# A nanobody against a DUF1269 protein: loop, helix and strands

A glycine, the one residue with no side chain to shield its backbone, lay between a proline and a leucine in a surface loop of the target, a DUF1269 domain-containing protein from Micrococcales. That loop, the helix after it and several nearby strand residues formed the site for a nanobody.

Target sequence: MLGDVAFVVVELRSAYPGPPVLEPLLRQVEDGTLRVLDFLVVRRDAAEGHRITEVDGDDFSLAGLPLYAPGLISLDDVRHFLPWVPPGAVAAVILVEQRWDIRFIREVEDAGDRILATQAIPSAVANAALVATLGTSP

Starting nanobody: EVQLVESGGGLVQAGGSLRLFCAASGFTVRYQNIAWLRQAPGKRREWVALILRLGNTRYADSVKDRFTISRDNAKNTVSLQMNSLKPEDTAIYFCARITLVGKFLWGQGTQVTVSS

Predicted complex (target, then binder):
Amino acid sequence: MLGDVAFVVVELRSAYPGPPVLEPLLRQVEDGTLRVLDFLVVRRDAAEGHRITEVDGDDFSLAGLPLYAPGLISLDDVRHFLPWVPPGAVAAVILVEQRWDIRFIREVEDAGDRILATQAIPSAVANAALVATLGTSP
Amino acid sequence: EVQLVESGGGLVQAGGSLRLFCAASGFTVRYQNIAWLRQAPGKRREWVALILRLGNTRYADSVKDRFTISRDNAKNTVSLQMNSLKPEDTAIYFCARITLVGKFLWGQGTQVTVSS
């Protein structure tokens, strides 16, 4: 069962992802606070601003970053973020699972205690319960 | 208008085969996440097969090695080849375009009945 899942959309300074994006992401994965589910690179056409296309994954390296659900990001998901991506820009669209508990669980169990349960609550549900109706659907 | 339309359902003998089709209109199936789900009478809708953006596929354990999902970009369809059918495969079969950020787009469903 997945924990909290989020999209992160990053405008890239070059045509491909490099250390400024990949190193912080790898650090979070190595610390056990994050899993990367899927990662893709898109280009918004400068002339046809409604057009956004995936950069071929064979054209760049993720520097060994493991993907736990490659392909899970759909074209409709990418198009949802189209207004955020400037025309002519290249962006990484990253799907992450926040795993606050991975390092904690590992250390507790290594010490001999047993985790009995964990339960993720989607942020929309938690917000609706706390302040007001946000009206989001899973 | 954006829609999915299933076809190919029907009555088939146990051990037989059937191929379902999901035709998309108003969008292209290329790079979309398309799933087949099914619902038997009195049961919850369950996922059956999934084809993801990269063409990679996944199957429920109950149908693995018997069912094959595939995508035909030229015809703008996704299909489900069902082999070695069992009475327990009897259900209404739905295709869906699934997304993480929006609502699923559902087809109307097609009935598959497997007789012993």

All structures were computed, and every gain or loss in binding was a prediction, never a measurement. Residues are numbered sequentially along each chain, not by an antibody scheme. Every edit was made in the nanobody, and each trial was built on and compared with the best design so far.

## The target's loop, facing CDR1 and CDR2

The first trial combined Gln32Lys in CDR1 with Arg53Phe in CDR2, and predicted affinity decreased sharply. Gln32 had hydrogen-bonded to the target's Asp76. Arg53 had formed salt bridges with the target's Asp38 and Glu54, lain against Leu40 and Gly71, and hydrogen-bonded to the backbone of Gly71 and Ile73. Phenylalanine cannot form salt bridges, but the variant had no reliable pose and the edits could not be judged separately. The starting design stayed.

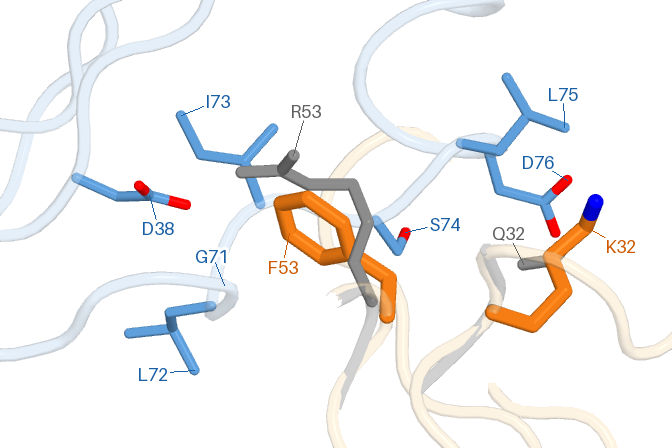
Gln32Lys/Arg53Phe laid onto the earlier pose near the target's Asp38, Gly71 and Asp76, with old side chains gray, new ones orange and target residues blue. Here and below, any dashes link polar atoms that lie close in one sampled model; a bond that most other predictions lack is treated as absent in the text.

With Gln32Leu alone, predicted affinity increased. The binder gave up its hydrogen bond from this position to the target's Asp76 and instead rested against Leu75, at the start of the helix. An exposed hydrogen bond competes with water, so covering a nonpolar side chain was probably worth more. Leu32 was carried forward.

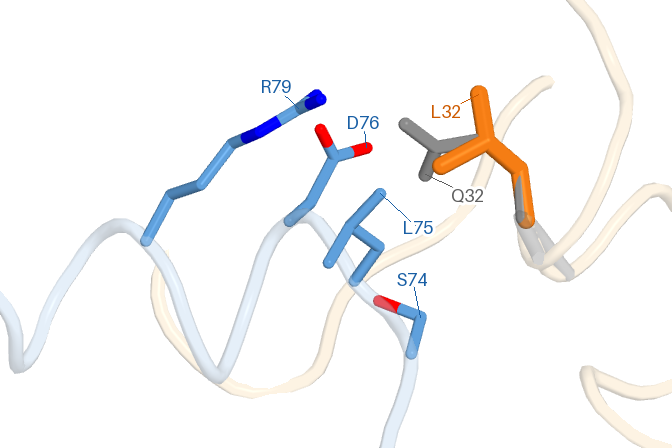
Gln32Leu beside the target's Ser74, Leu75, Asp76 and Arg79.

Asn33Arg, the next position in CDR1, left predicted affinity essentially unchanged. Like the asparagine, the arginine hydrogen-bonded to the backbone of the target's Leu72 and touched Ser74, and it added a salt bridge to Asp77. The binder's Arg53 gained contact with the target's Ile73, but its Val101 lost both packing and a backbone hydrogen bond with Asp77. Gains and losses may have cancelled, and the edit was not kept.

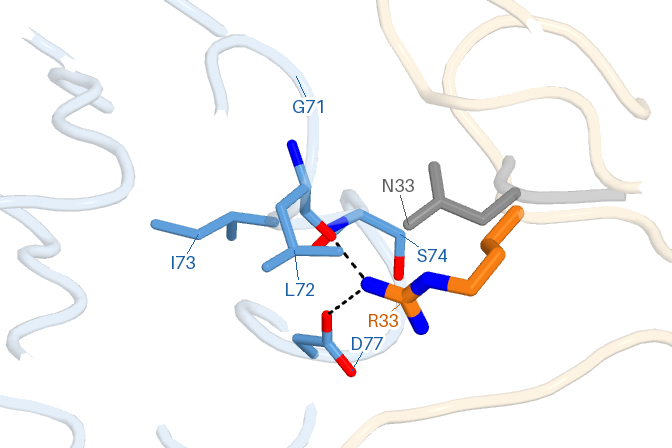
Asn33Arg with the target's Leu72, Ser74 and Asp77.

A large decrease in predicted affinity followed Asn33Trp, and no dependable placement of the binder emerged. Asparagine and the long, flexible arginine had both fitted beside the target's Leu72 and Ser74. A broad, rigid indole was plausibly too bulky to sit so close to the loop.

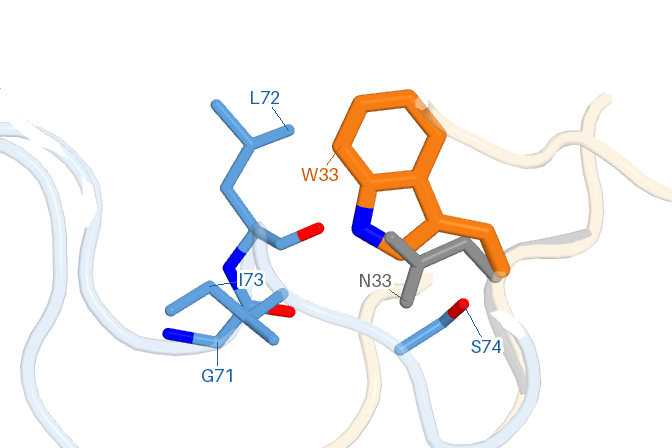
Asn33Trp laid onto the earlier pose, beside target residues Gly71 to Ser74.

Asn33Ala/Arg53Tyr/Leu100Gly also decreased predicted affinity greatly, leaving the pose uncertain. The edits removed the side chain that bonded to the target's Leu72 backbone, the charge that paired with its Asp38 and Glu54, and the CDR3 leucine that lay against its Phe7, Asp77 and Leu95. Any of these losses could have mattered.

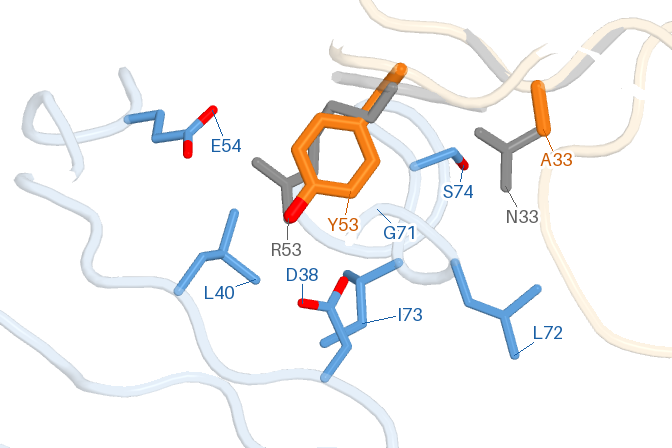
Arg53Tyr and Asn33Ala laid onto the earlier pose, near the target's Asp38, Glu54, Leu72 and Ser74.

Arg53His was tried by itself, and predicted affinity decreased steeply, again without a trustworthy pose. Histidine is shorter than arginine and mostly uncharged at neutral pH. It probably could not engage the target's Asp38 and Glu54 while also bonding to the Ile73 backbone, and its ring may have fitted poorly. The Gln32Leu design remained the best so far.

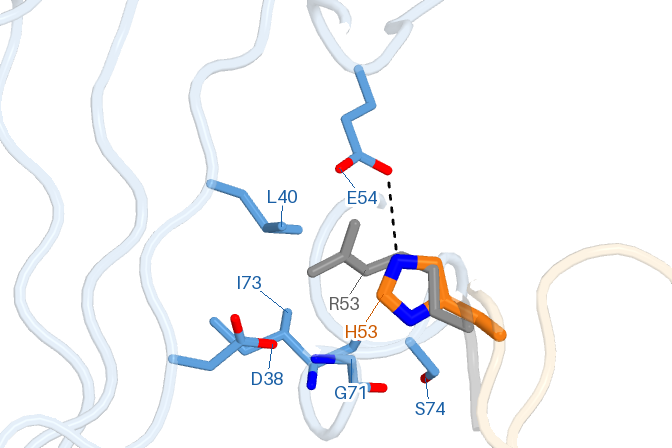
Arg53His with the target's Asp38, Leu40, Glu54, Gly71 and Ile73.

## The nonpolar patch beside the helix

Asn33Leu/Leu100Val increased predicted affinity. Leu33 exchanged the hydrogen bond to the target's Leu72 backbone for nonpolar contact with that residue, and still touched Ser74. In CDR3, Val100 kept the leucine's contacts with the target's Phe7, Asp77 and Leu95 and its backbone hydrogen bond to Asp77, while adding Leu72. The binder's Lys103 gained a hydrogen bond to the target's His80, and its Val101 lost packing with Asp77. Better burial of the target's Leu72 was a plausible explanation, though this trial could not divide the credit. Both edits were kept.

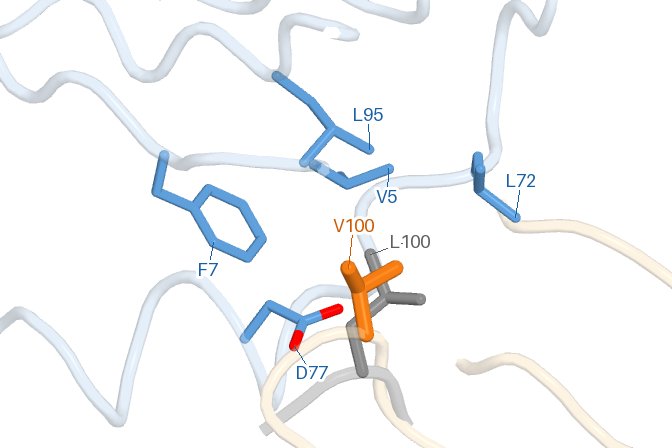
Leu100Val among the target's Val5, Phe7, Leu72, Asp77 and Leu95.

Predicted affinity increased again with Thr99Ser/Val101Ile/Phe104Asn, all in CDR3. Thr99 had pressed against the target's Asp76 and Asp77, whereas serine only grazed them and Ser74. Ile101 retained the valine's contacts with the target's Phe7, His80 and Phe81 and its backbone hydrogen bond to Asp77, and also leaned on Asp77. Position 104 made no lasting contact in either form. The pose shifted, costing the binder's Leu32 a contact with Asp76 and its Lys103 the bond to His80. Less bulk at 99 and more at 101 may have suited the helix, but no edit was isolated. All three were carried forward.

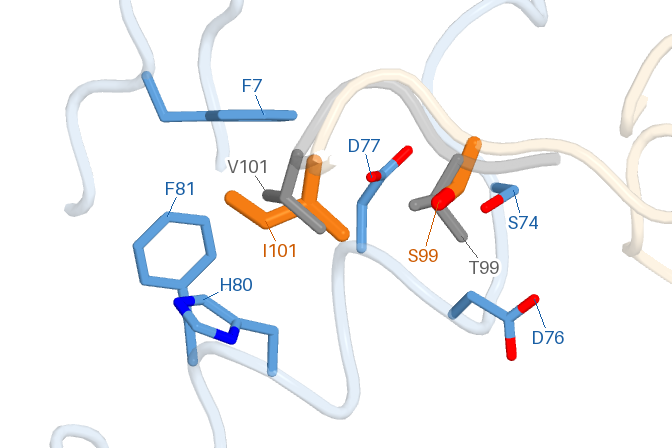
Val101Ile and Thr99Ser near the target's Phe7, Asp76, Asp77, His80 and Phe81.

## The aspartates of the helix

Arg97Phe, near the base of CDR3, brought a large decrease in predicted affinity. The arginine had formed a salt bridge with the target's Asp76, and the phenylalanine merely lay against it. The edit probably cost twice over, removing the carboxylate's partner and screening it from water with a nonpolar ring.

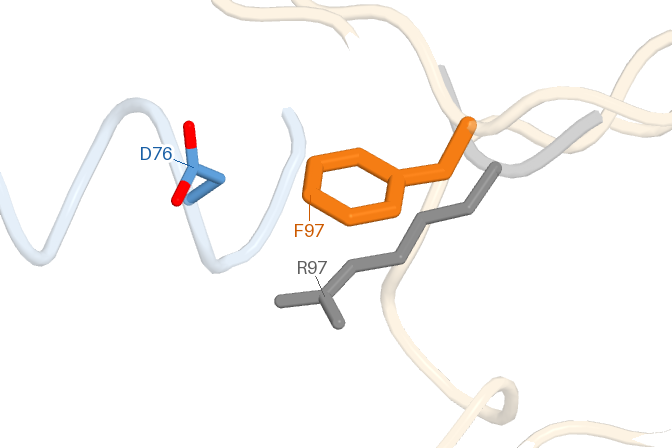
Arg97Phe beside the target's Asp76.

Under Leu52Ser/Ser99Arg, predicted affinity decreased sharply. In CDR2, Ser52 touched the target's Gly71 as the leucine had. Arg99 replaced the serine's glancing contacts with packing against the target's Asp76, but formed no salt bridge. New contacts from the binder's Leu32 to Asp76 and its Val100 to Asp77 did not compensate.

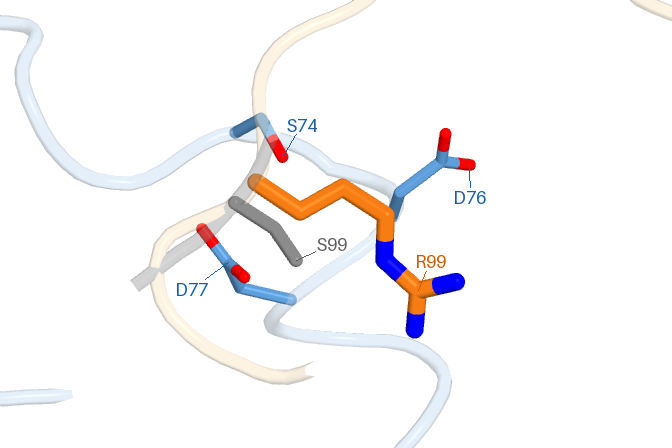
Ser99Arg, from the double edit, with the target's Ser74, Asp76 and Asp77.

Ser99Arg alone also produced a large decrease in predicted affinity, so the loss did not require the edit at 52. The arginine again lay against the target's Asp76 without pairing with it, and the same neighbouring contacts appeared. The pose shifted, and the binder's Val100 came away from the target's Leu72. Position 99 apparently had too little room for a long side chain, even one opposite in charge to its surroundings.

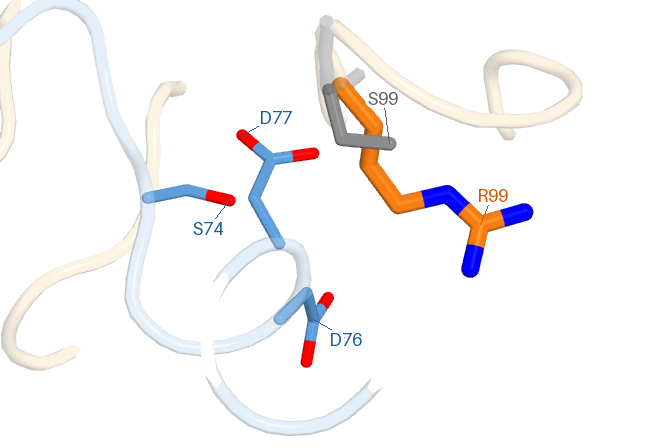
Ser99Arg as a single edit, facing the target's Ser74, Asp76 and Asp77.

## CDR2 and CDR3 across the site

Val100Leu restored the original residue, and predicted affinity decreased. Leucine kept the valine's contacts with the target's Phe7, Leu72 and Leu95 and the backbone bond to Asp77, and added packing against Asp77. The pose moved, with the binder's Leu32 and Arg97 gaining contact with the target's Asp76 and its Ser99 hydrogen-bonding to Asp77. These added contacts did not explain the decrease, but the single edit showed that valine was favored here, perhaps for its compact shape.

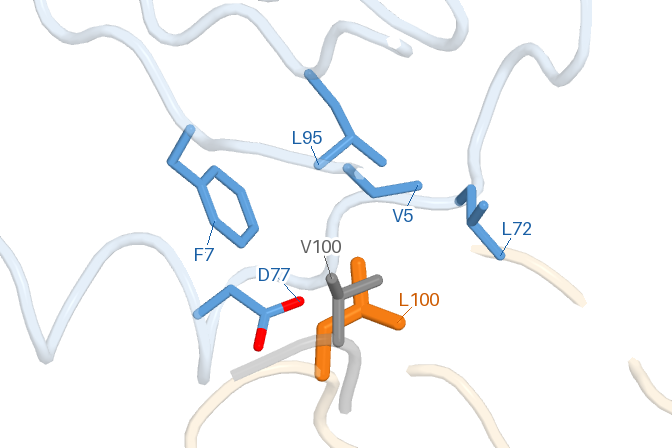
Val100Leu among the target's Val5, Phe7, Leu72, Asp77 and Leu95.

Leu52Arg/Arg97Gly decreased predicted affinity. Arg52 touched the target's Gly71 like the leucine before it, while Gly97 lost the salt bridge to Asp76. CDR1 rearranged its contacts: Tyr31 gained a backbone hydrogen bond with the target's Asp76 and reached Arg79, and Leu32 moved from Leu75 to Asp76. The missing salt bridge was a likely contributor, though the edits were not separated.

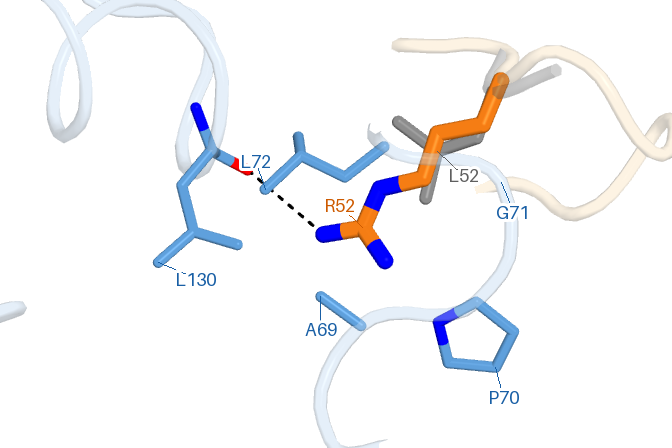
Leu52Arg near the target's Pro70, Gly71 and Leu72, with the old binder laid onto the new pose.

Predicted affinity also decreased with Arg53Ala/Ile101His/Lys103His. Ala53 kept the backbone hydrogen bond and packing with the target's Gly71 but lost the salt bridges and the contacts with Leu40 and Ile73. His101 left the target's Phe7 and Phe81, lying against Asp76 and His80 and hydrogen-bonding to Asp77. His103 lost the lysine's faint contact with Asp76. Lost charge pairing and lost nonpolar contact could both have contributed. The complex could nevertheless still be modelled without arginine at 53.

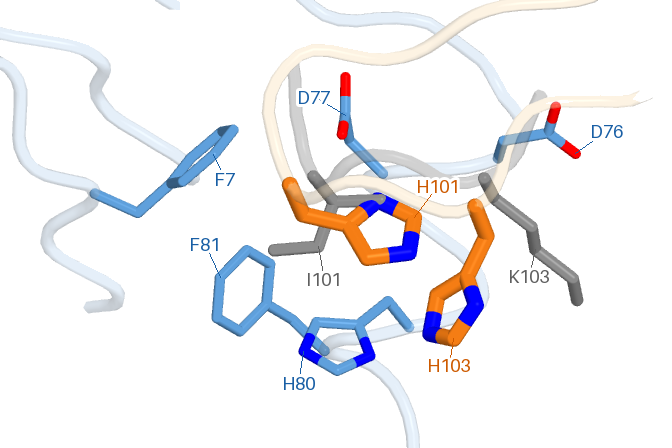
Ile101His and Lys103His with the target's Phe7, Asp76, Asp77, His80 and Phe81.

The trial of Leu52Phe/Arg97Lys/Ile98Asn gave a decrease in predicted affinity. Phe52 reached the target's Leu72 as well as Gly71, Lys97 preserved the salt bridge to Asp76, and Asn98 brushed Ser74 but no longer Asp76. The binder's Tyr31 and Leu54 gained contacts with the target's Ile52 and Glu54, respectively. The contacts offered no clear reason for the result.

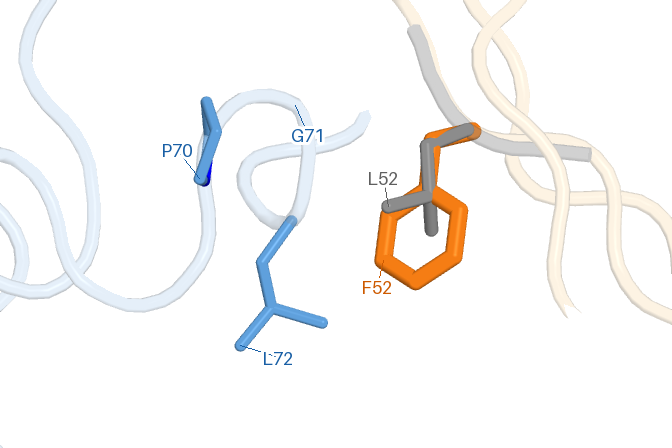
Leu52Phe beside the target's Pro70, Gly71 and Leu72.

With Leu33Pro/Ser99Gly/Val100Ile, the decrease in predicted affinity was large. Pro33 touched the target's Ser74 but lost Leu72, Gly99 only skimmed Asp77, and Ile100 kept the valine's contacts while adding packing with Asp77. The pose shifted. Although the binder's Leu32 gained the target's Asp76 and its Leu52 gained Leu72, Leu32 left Leu75 and Tyr31 lost its backbone hydrogen bond to that residue. Proline may have distorted CDR1, but the other edits could not be cleared.

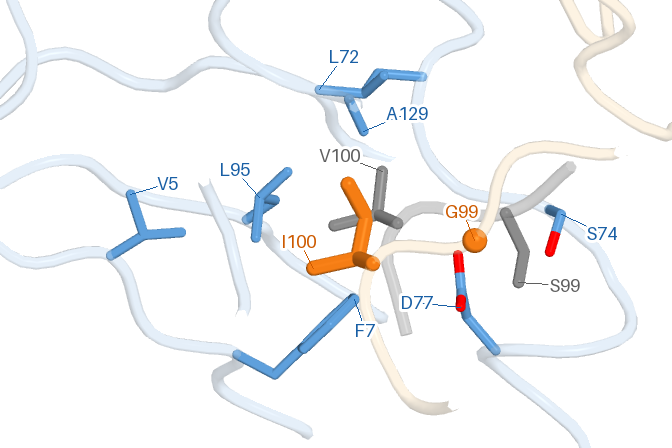
Val100Ile and Ser99Gly near the target's Phe7, Leu72, Ser74, Asp77 and Leu95.

Ile98Tyr decreased predicted affinity. Both side chains made only marginal contact with the target's Ser74 and Asp76, so the interface did not account for the change. The isoleucine may have helped to shape CDR3 from within the nanobody.

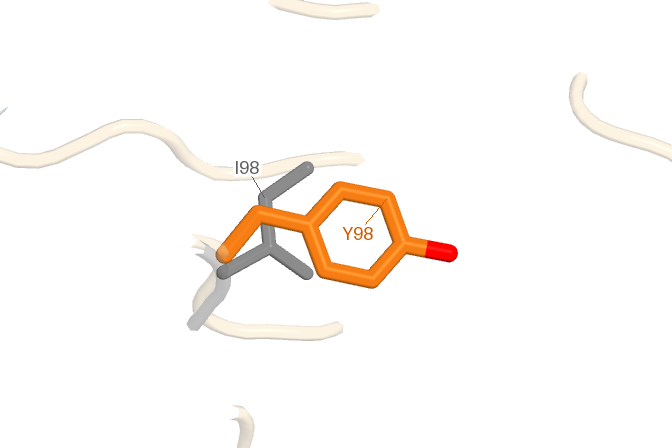
Ile98Tyr, with no target residue near enough to be drawn.

Arg53Lys/Val100Ile decreased predicted affinity greatly, and no convincing pose was found. Lysine kept the charge but lacked the broad guanidinium group suited to engaging the target's Asp38, Glu54 and Ile73 backbone together. Ile100 had been compatible with a pose in an earlier variant, which cast suspicion on Lys53, although that variant had also fared badly.

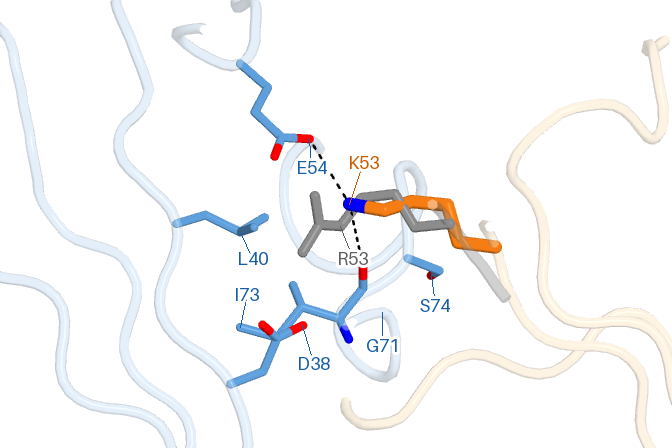
Arg53Lys with the target's Asp38, Leu40, Glu54, Gly71 and Ile73.

## The whole interface

The best design overall carried Gln32Leu/Asn33Leu/Thr99Ser/Leu100Val/Val101Ile/Phe104Asn. Its predicted affinity was far higher than that of the starting nanobody, and its interface was modelled with confidence.

Final nanobody: EVQLVESGGGLVQAGGSLRLFCAASGFTVRYLLIAWLRQAPGKRREWVALILRLGNTRYADSVKDRFTISRDNAKNTVSLQMNSLKPEDTAIYFCARISVIGKNLWGQGTQVTVSS

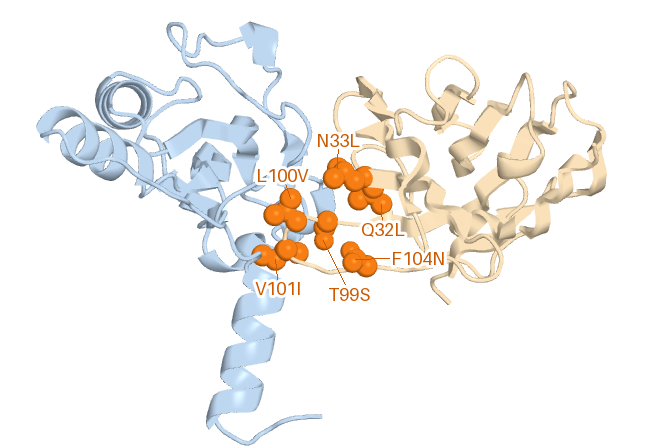
The final complex, with the target pale blue, the binder pale orange and the side chains that differ from the start as orange spheres.

The predictions favored a binder with arginine at both acidic parts of the site: Arg53 for the target's Asp38 and Glu54, and Arg97 for its Asp76. Every variant that replaced either had lower predicted affinity, including those with lysine, although only Arg53His and Arg97Phe were tested alone.

Elsewhere they favored aliphatic side chains of moderate size. The binder's Leu32 covered the target's Leu75, Leu33 covered Leu72, Val100 met Phe7, Leu72 and Leu95, and Ile101 met Phe7, His80 and Phe81. Support was direct at 32 and 100, and came from combined edits at 33 and 101. Hydrogen bonds involving the backbone ran through the site, from the binder's Tyr31 to the target's Leu75, Arg53 to Gly71 and Ile73, Asn56 to Pro70, and Val100 and Ile101 to Asp77.

The predictions also favored a small residue such as serine at binder position 99 and the original isoleucine at 98. They argued against tryptophan at 33, histidine at 53, phenylalanine at 97, tyrosine at 98 and arginine at 99. Extra positive charge near the helix's aspartates brought no predicted benefit, and neither did added contacts as such.